The target was a hemerythrin-like domain-containing protein from Streptomycetaceae: MGRERADVIAELSADHRGVQRLFDRIRSAAPGSAERGDLVAEVTVELVRHSEAEREYLYPAVRERVVGGAALADKELADHARVERVLDALTHREPDDPDFDELLLTLVTEVTEHATDEEQRLFPKLLAVCPPGTLRELGEKVRSAKRTAPTRPHPGAPDTPPVNKLVAPGTAVSDRLRDLLGRRGRR

The starting design was a 93-residue minibinder: SAYENLSPEERFEDNLAFLQYIGYMIVGSDEDEVLELLRQVKARIGFTPDEFRDLAEIYADAIMANPDLTDEEKQEDVRILRRALRRLLRQMQ

Predicted structure:
């Protein structure tokens, strides 16, 4: 095997993009339609699978390895609890219920903010401290957990990263990035 | 929140980790994915067009120096990065 498989960061990032594509399809479906309801059910399955894998493998690694990681993990778990309550509320509504689209907007907002925080804050912190081999092992565990879920997207779907995407930043790259940021220090 | 009470030095290091992460995610990504990654940098750090050109040069050099990529992969990733940068810069005008 000449290439490394996708690690946990790549896997979970791909999940976030897949969820956003589903949100785009939901927005395009007619309000009140059965199609919109079916897509909400589909994104619910994906969110539950994704969130369980994060709770089982990502957040324990963050608690263990990231300075301040317990507080970061607790914030992300609080996000999960809010999203879960909105999902539960949606399952008690028909797509044409007047509250459905308000709950849906809340879901989209909460999930998008949660995923953005992870990608912009949590993943960079984990990458900075976590050995590449550990990231790959976590990726295998996340992939395995998703395979045992009730439904899984097709192998090779556009949101699945099939090739090794991971290259740790070199010291020279880090120095040049630091210099670029340092030139902005007057902001 | 834990993310919002950073000292200036902590914010600088957090932004550095973020830029390192972006470079990490660019490798093997398609043009739309790279464009979205660059848009995240714009939203969070607010680089000017010239700073984005400097950033892209740093990432391109890192790709070309990556021992785990074939020459073909290096050339493709740099081409994709440059195309995404051009699209970003057009949107900034």

The site centred on a target helix carrying Leu177, Leu180 and Leu181, bordered by Arg176, Arg178, Arg183 and Arg184. The binder's first helix lay between these leucines and a second target surface running from Glu119 to Leu127. All structures and binding effects described here came from computation rather than experiment. Throughout, mutated residues belong to the binder, and the residues they contacted to the target.

The first trial changed Phe12 to His, Leu16 to Tyr and Phe47 to Arg, three residues that had enclosed target Leu181. Predicted affinity decreased. Tyr16 added a hydrogen bond to Ser174, but His12 kept only Leu181, and Arg47 traded packing on Leu180 and Arg184 for hydrogen bonds to the target backbone. These bonds probably did not repay the lost hydrophobic cover.

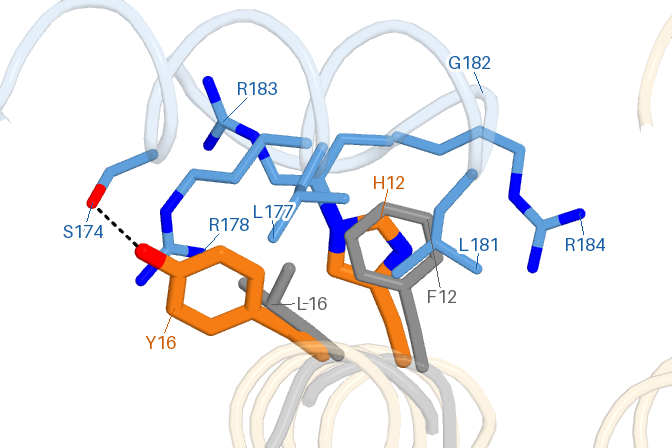
Leu16 to Tyr and Phe12 to His near target Ser174, Arg178 and Leu181, with old side chains gray, new ones orange and target residues blue. In every panel, a dashed line is a polar contact in that particular model; the description keeps to bonds found in a majority of the models.

The second trial changed Tyr21 to Asn and Glu51 to Met. The tyrosine had rested against Glu119, Phe123, Pro124 and Leu127, and the glutamate had paired with Arg184. The modelled interface deteriorated. The binder shifted, Asn21 hydrogen-bonded to Arg49 instead, and Met51 kept its packing without the salt bridge. Losing either the ring or the charge could have been responsible.

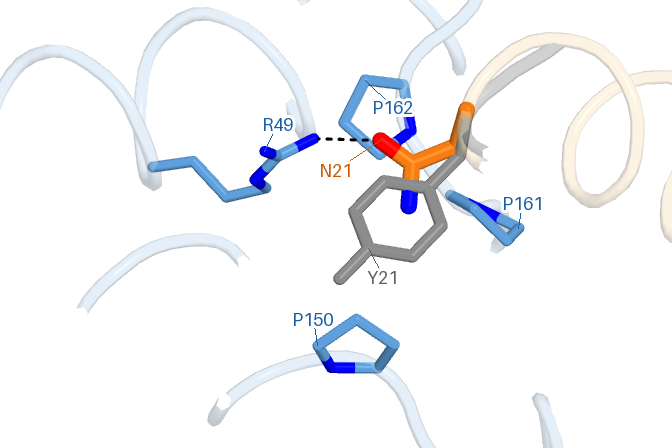
Tyr21 to Asn near target Arg49, with the old binder superimposed on the new pose.

The third trial changed Phe12, which lay against Arg178, Leu181 and Gly182, to Ile, and Gly28, a loop residue grazing Lys165, to Glu. This was a far poorer predicted binder. It could not be placed reliably on the target, so contacts offered no explanation.

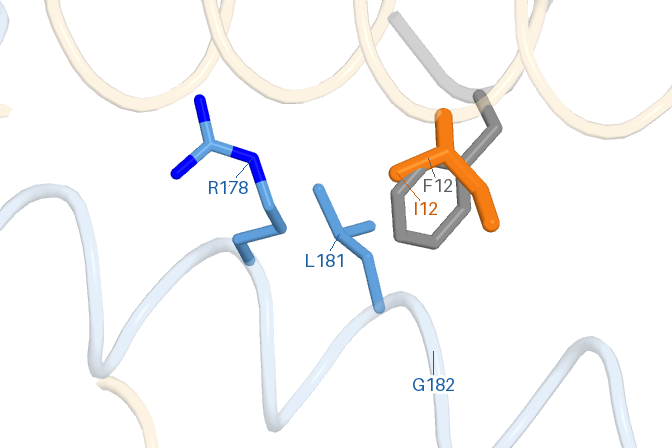
Phe12 to Ile, with target Arg178, Leu181 and Gly182.

The fourth trial changed Gln20 to Ser and Met25 to Leu. Gln20 had touched Pro169 and hydrogen-bonded to Ser174, while Met25 had brushed Ile9 and Ser13. The pair was predicted to impair binding. Both replacements made only marginal contact, and serine was perhaps too short to reach Ser174.

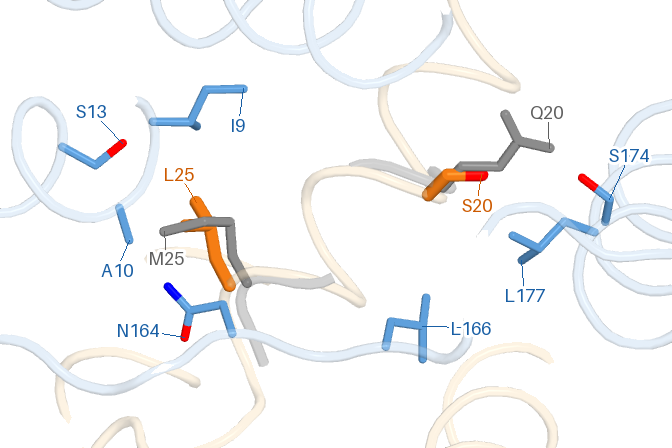
Gln20 to Ser and Met25 to Leu near target Ser13, Ser174 and Leu177.

The fifth trial changed Gly28, still only grazing Lys165, to Tyr, and Asp54, which touched Leu180 and paired with Arg183, to Glu. Predicted affinity increased, and this design replaced the start as the current lead. Glu54 kept the same partners, whereas Tyr28 settled against Arg3 and Ala10, its backbone bonding to Arg17. Binder Tyr21 and Met25 also engaged target Ser13, and binder Glu33 paired with target Arg21. The broader interface suggested Tyr28 as the cause, although it was not tested alone.

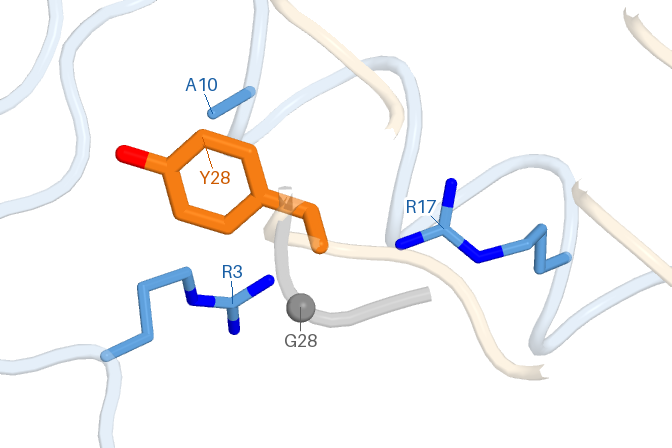
Gly28 to Tyr near target Arg3, Ala10 and Arg17, with the old binder superimposed on the new pose.

The sixth trial changed Gly23, which had no stable partner, to Trp, and Leu55, which rested on Leu180, to Met. The modelled interface deteriorated sharply. Trp23 reached Ala168, but Met55 only skimmed Leu177 and Leu180, and binder Met25 lost target Ser13. The bulky indole may have unseated the first helix, or the leucine packing may have been missed.

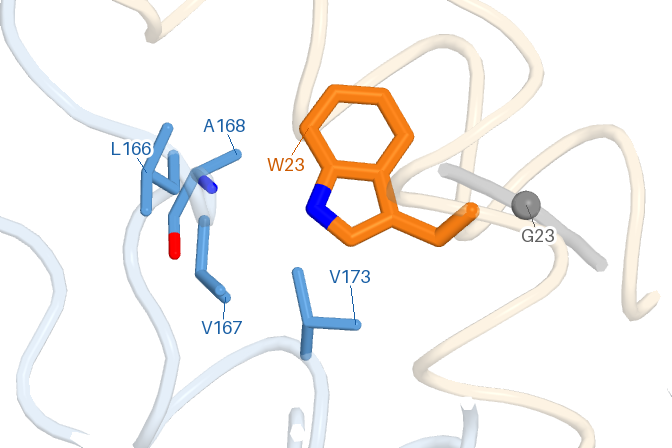
Gly23 to Trp near target Val167 and Ala168.

The seventh trial changed Asp14, the salt-bridge partner of Lys125, to Asn, and Ile58, which lay on Arg176 and Leu177, to Glu. The mutations were expected to hurt binding. Glu58 gained a salt bridge to Arg176, but Asn14 scarcely met Lys125, and binder Leu19 lost target Leu177. One new ion pair apparently could not offset those losses.

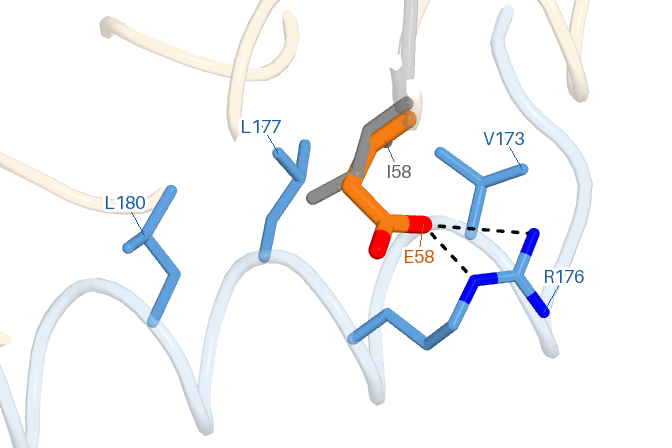
Ile58 to Glu near target Arg176 and Leu177.

The eighth trial changed Glu54 to Leu and Ile58 to Phe. The former had contacted Leu180 and Arg183, the latter Arg176 and Leu177. Predicted affinity decreased. Leu54 lost the salt bridge and most of its packing, while Phe58 exchanged Leu177 for Leu180. Extra hydrophobic bulk seemed ill suited to this charged rim.

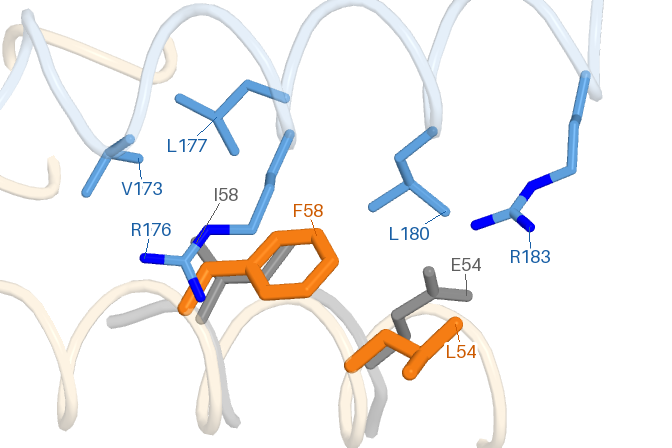
Ile58 to Phe and Glu54 to Leu near target Arg176, Leu180 and Arg183.

The ninth trial changed Ile45, which lay against Leu181 and Arg184, to Asn, and Asp68, a loop residue without a consistent contact, to Pro. The result was a poorer predicted binder. Pro68 reached Val163, but Asn45 retained only its backbone bond to Arg184, probably leaving Leu181 less well covered.

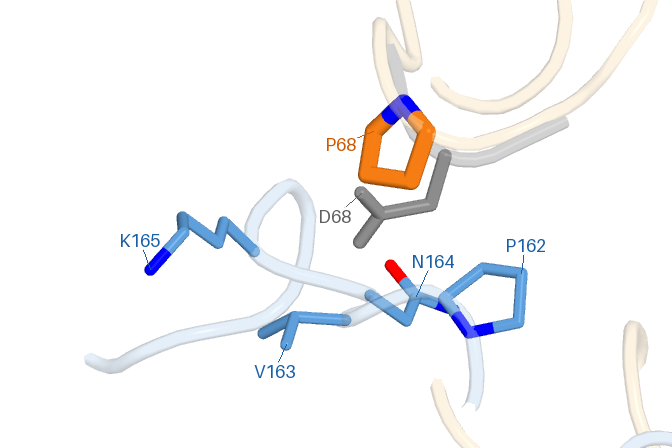
Asp68 to Pro near target Val163, with the old binder superimposed on the new pose.

The tenth trial changed Asp14, paired with Lys125, to Gln, and Leu16, seated on Leu177 and Arg178, to Phe. These mutations were predicted to impair binding. Phe16 added contact with Ser174, but Gln14 hardly touched Lys125. As with asparagine, a neutral amide could not form the salt bridge, which plausibly contributed.

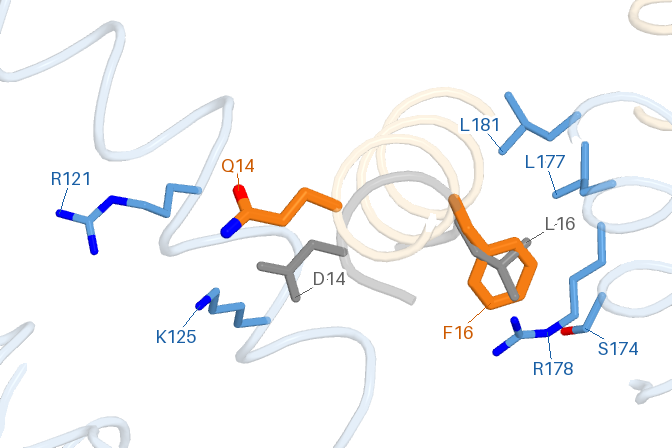
Leu16 to Phe and Asp14 to Gln near target Lys125, Ser174 and Leu177.

The eleventh trial changed Ala17 to Asn, Gln20 to Trp and Tyr24 to His. Ala17 had touched Pro124, Gln20 had bonded to Ser174, and Tyr24 had bonded to Asp7 amid Ile9, Leu127 and Val167. This was a better predicted binder, and all three mutations entered the current lead. Asn17 stayed on Pro124, Trp20 lay against Val173, and His24 kept Leu127 and the bond to Asp7. The tryptophan's packing may have helped, but contacts with target Arg17 were lost, and the gain had no clear explanation.

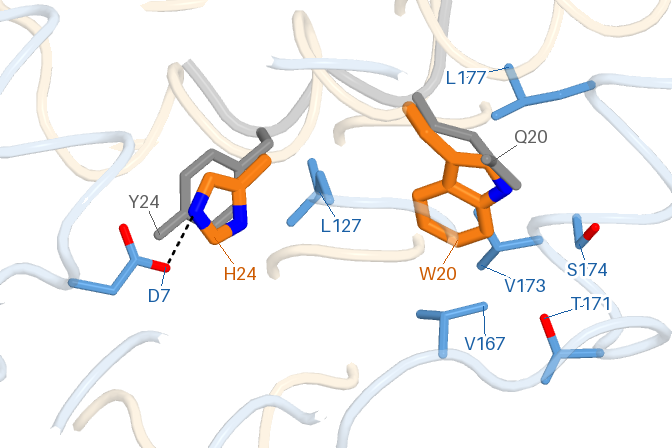
Tyr24 to His and Gln20 to Trp near target Asp7, Leu127 and Val173.

The twelfth trial changed Trp20 to Leu, Ile45 to Tyr and Glu51 to Asp. Trp20 had touched Val173, while Ile45 and Glu51 had covered Leu181 and Leu180 respectively and both held Arg184. Predicted affinity decreased. Leu20 moved to Ser174 and Leu177, Tyr45 lost Arg184, and Asp51 paired with Arg184 and Arg187 but left Leu180. Again, an added salt bridge seemed not to compensate for lost packing.

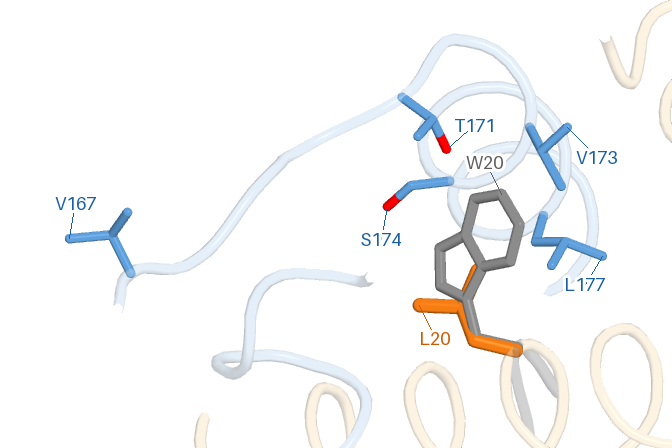
Trp20 to Leu near target Val173, Ser174 and Leu177.

The thirteenth trial changed Leu16, on Leu177 and Arg178, to Phe, and Phe18, on Gln120, to Val. The modelled interface deteriorated. Both positions kept their partners and Phe16 added Ser174, but binder Ile58 lost target Leu180. The ring at 16 may have crowded the leucine helix, or valine may have covered Gln120 less fully.

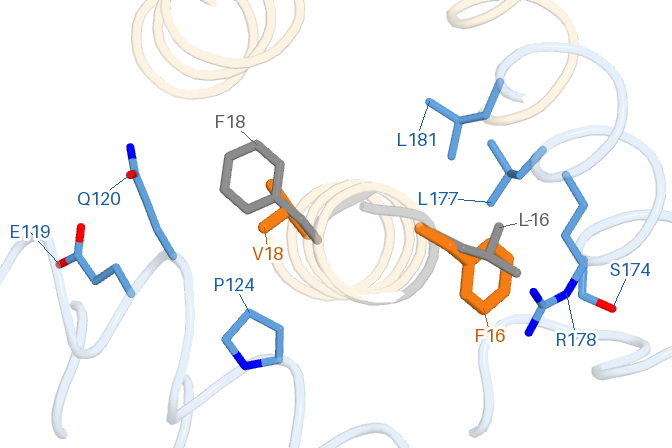
Leu16 to Phe and Phe18 to Val near target Gln120, Leu177 and Arg178.

The fourteenth trial changed Phe18 to Val, His24 to Phe and Glu73 to Asp. Phe18 had touched Gln120, His24 had bonded to Asp7, and Glu73 had paired with Arg3. Predicted affinity decreased greatly. The binder shifted, Phe24 sat among Ile9, Ala10, Leu127 and Leu166 without bonding to Asp7, and Asp73 lost Arg3. Removing two polar anchors near the target's N-terminus was a likely cause.

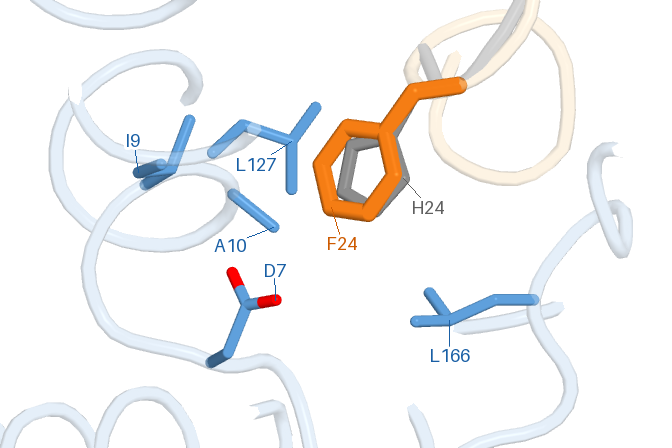
His24 to Phe near target Asp7, Ile9 and Leu127.

The fifteenth trial changed Trp20, on Val173, to Asn, and Arg44, which bonded to the backbone of Gln120 but lay close to Arg121, to Val. The modelled interface improved, and both mutations were kept. Asn20 restored the hydrogen bond to Ser174, and Val44 rested against Gln120. Either that bond or relief of the repulsion from Arg121 could have explained the gain.

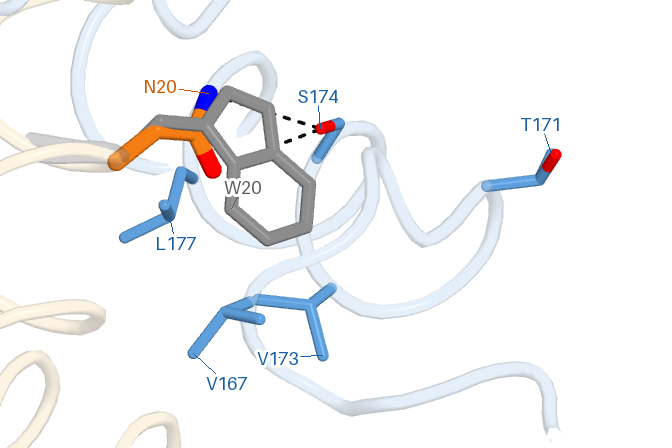
Trp20 to Asn near target Val173 and Ser174.

This design was the best overall and a far better predicted binder than the start, from which it differed by Asn17, Asn20, His24, Tyr28, Val44 and Glu54: SAYENLSPEERFEDNLNFLNYIGHMIVYSDEDEVLELLRQVKAVIGFTPDEFRELAEIYADAIMANPDLTDEEKQEDVRILRRALRRLLRQMQ

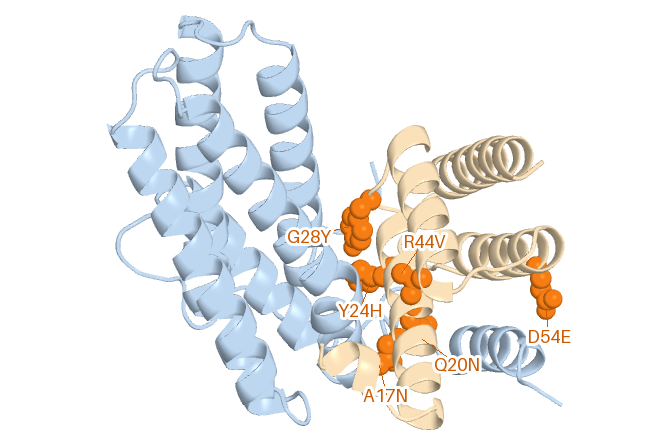
The final complex, with the target pale blue, the binder pale orange and side chains that differ from the start as orange spheres.

Overall, the predictions favored hydrophobic cover for target Leu177, Leu180 and Leu181, supplied by binder Phe12, Leu16, Leu19, Ile45, Phe47, Leu55 and Ile58. Around it they favored acidic binder residues: 13, 51, 54 and 61 facing the bordering arginines, 14 facing target Lys125, and 73 and 77 near target Arg3. Binder aromatics at 18, 21 and 28 extended the interface, alongside a hydrogen-bonding ring at 24 for target Asp7 and an uncharged residue at 44. Position 20 followed no simple rule, since both Trp and Asn appeared in improved designs. Because mutations always came in groups, each preference remained an inference, but the predictions argued against polar replacements over the leucines, neutralized salt bridges, larger side chains at 16 or 23, and removal of the hydrogen-bond donor at 24.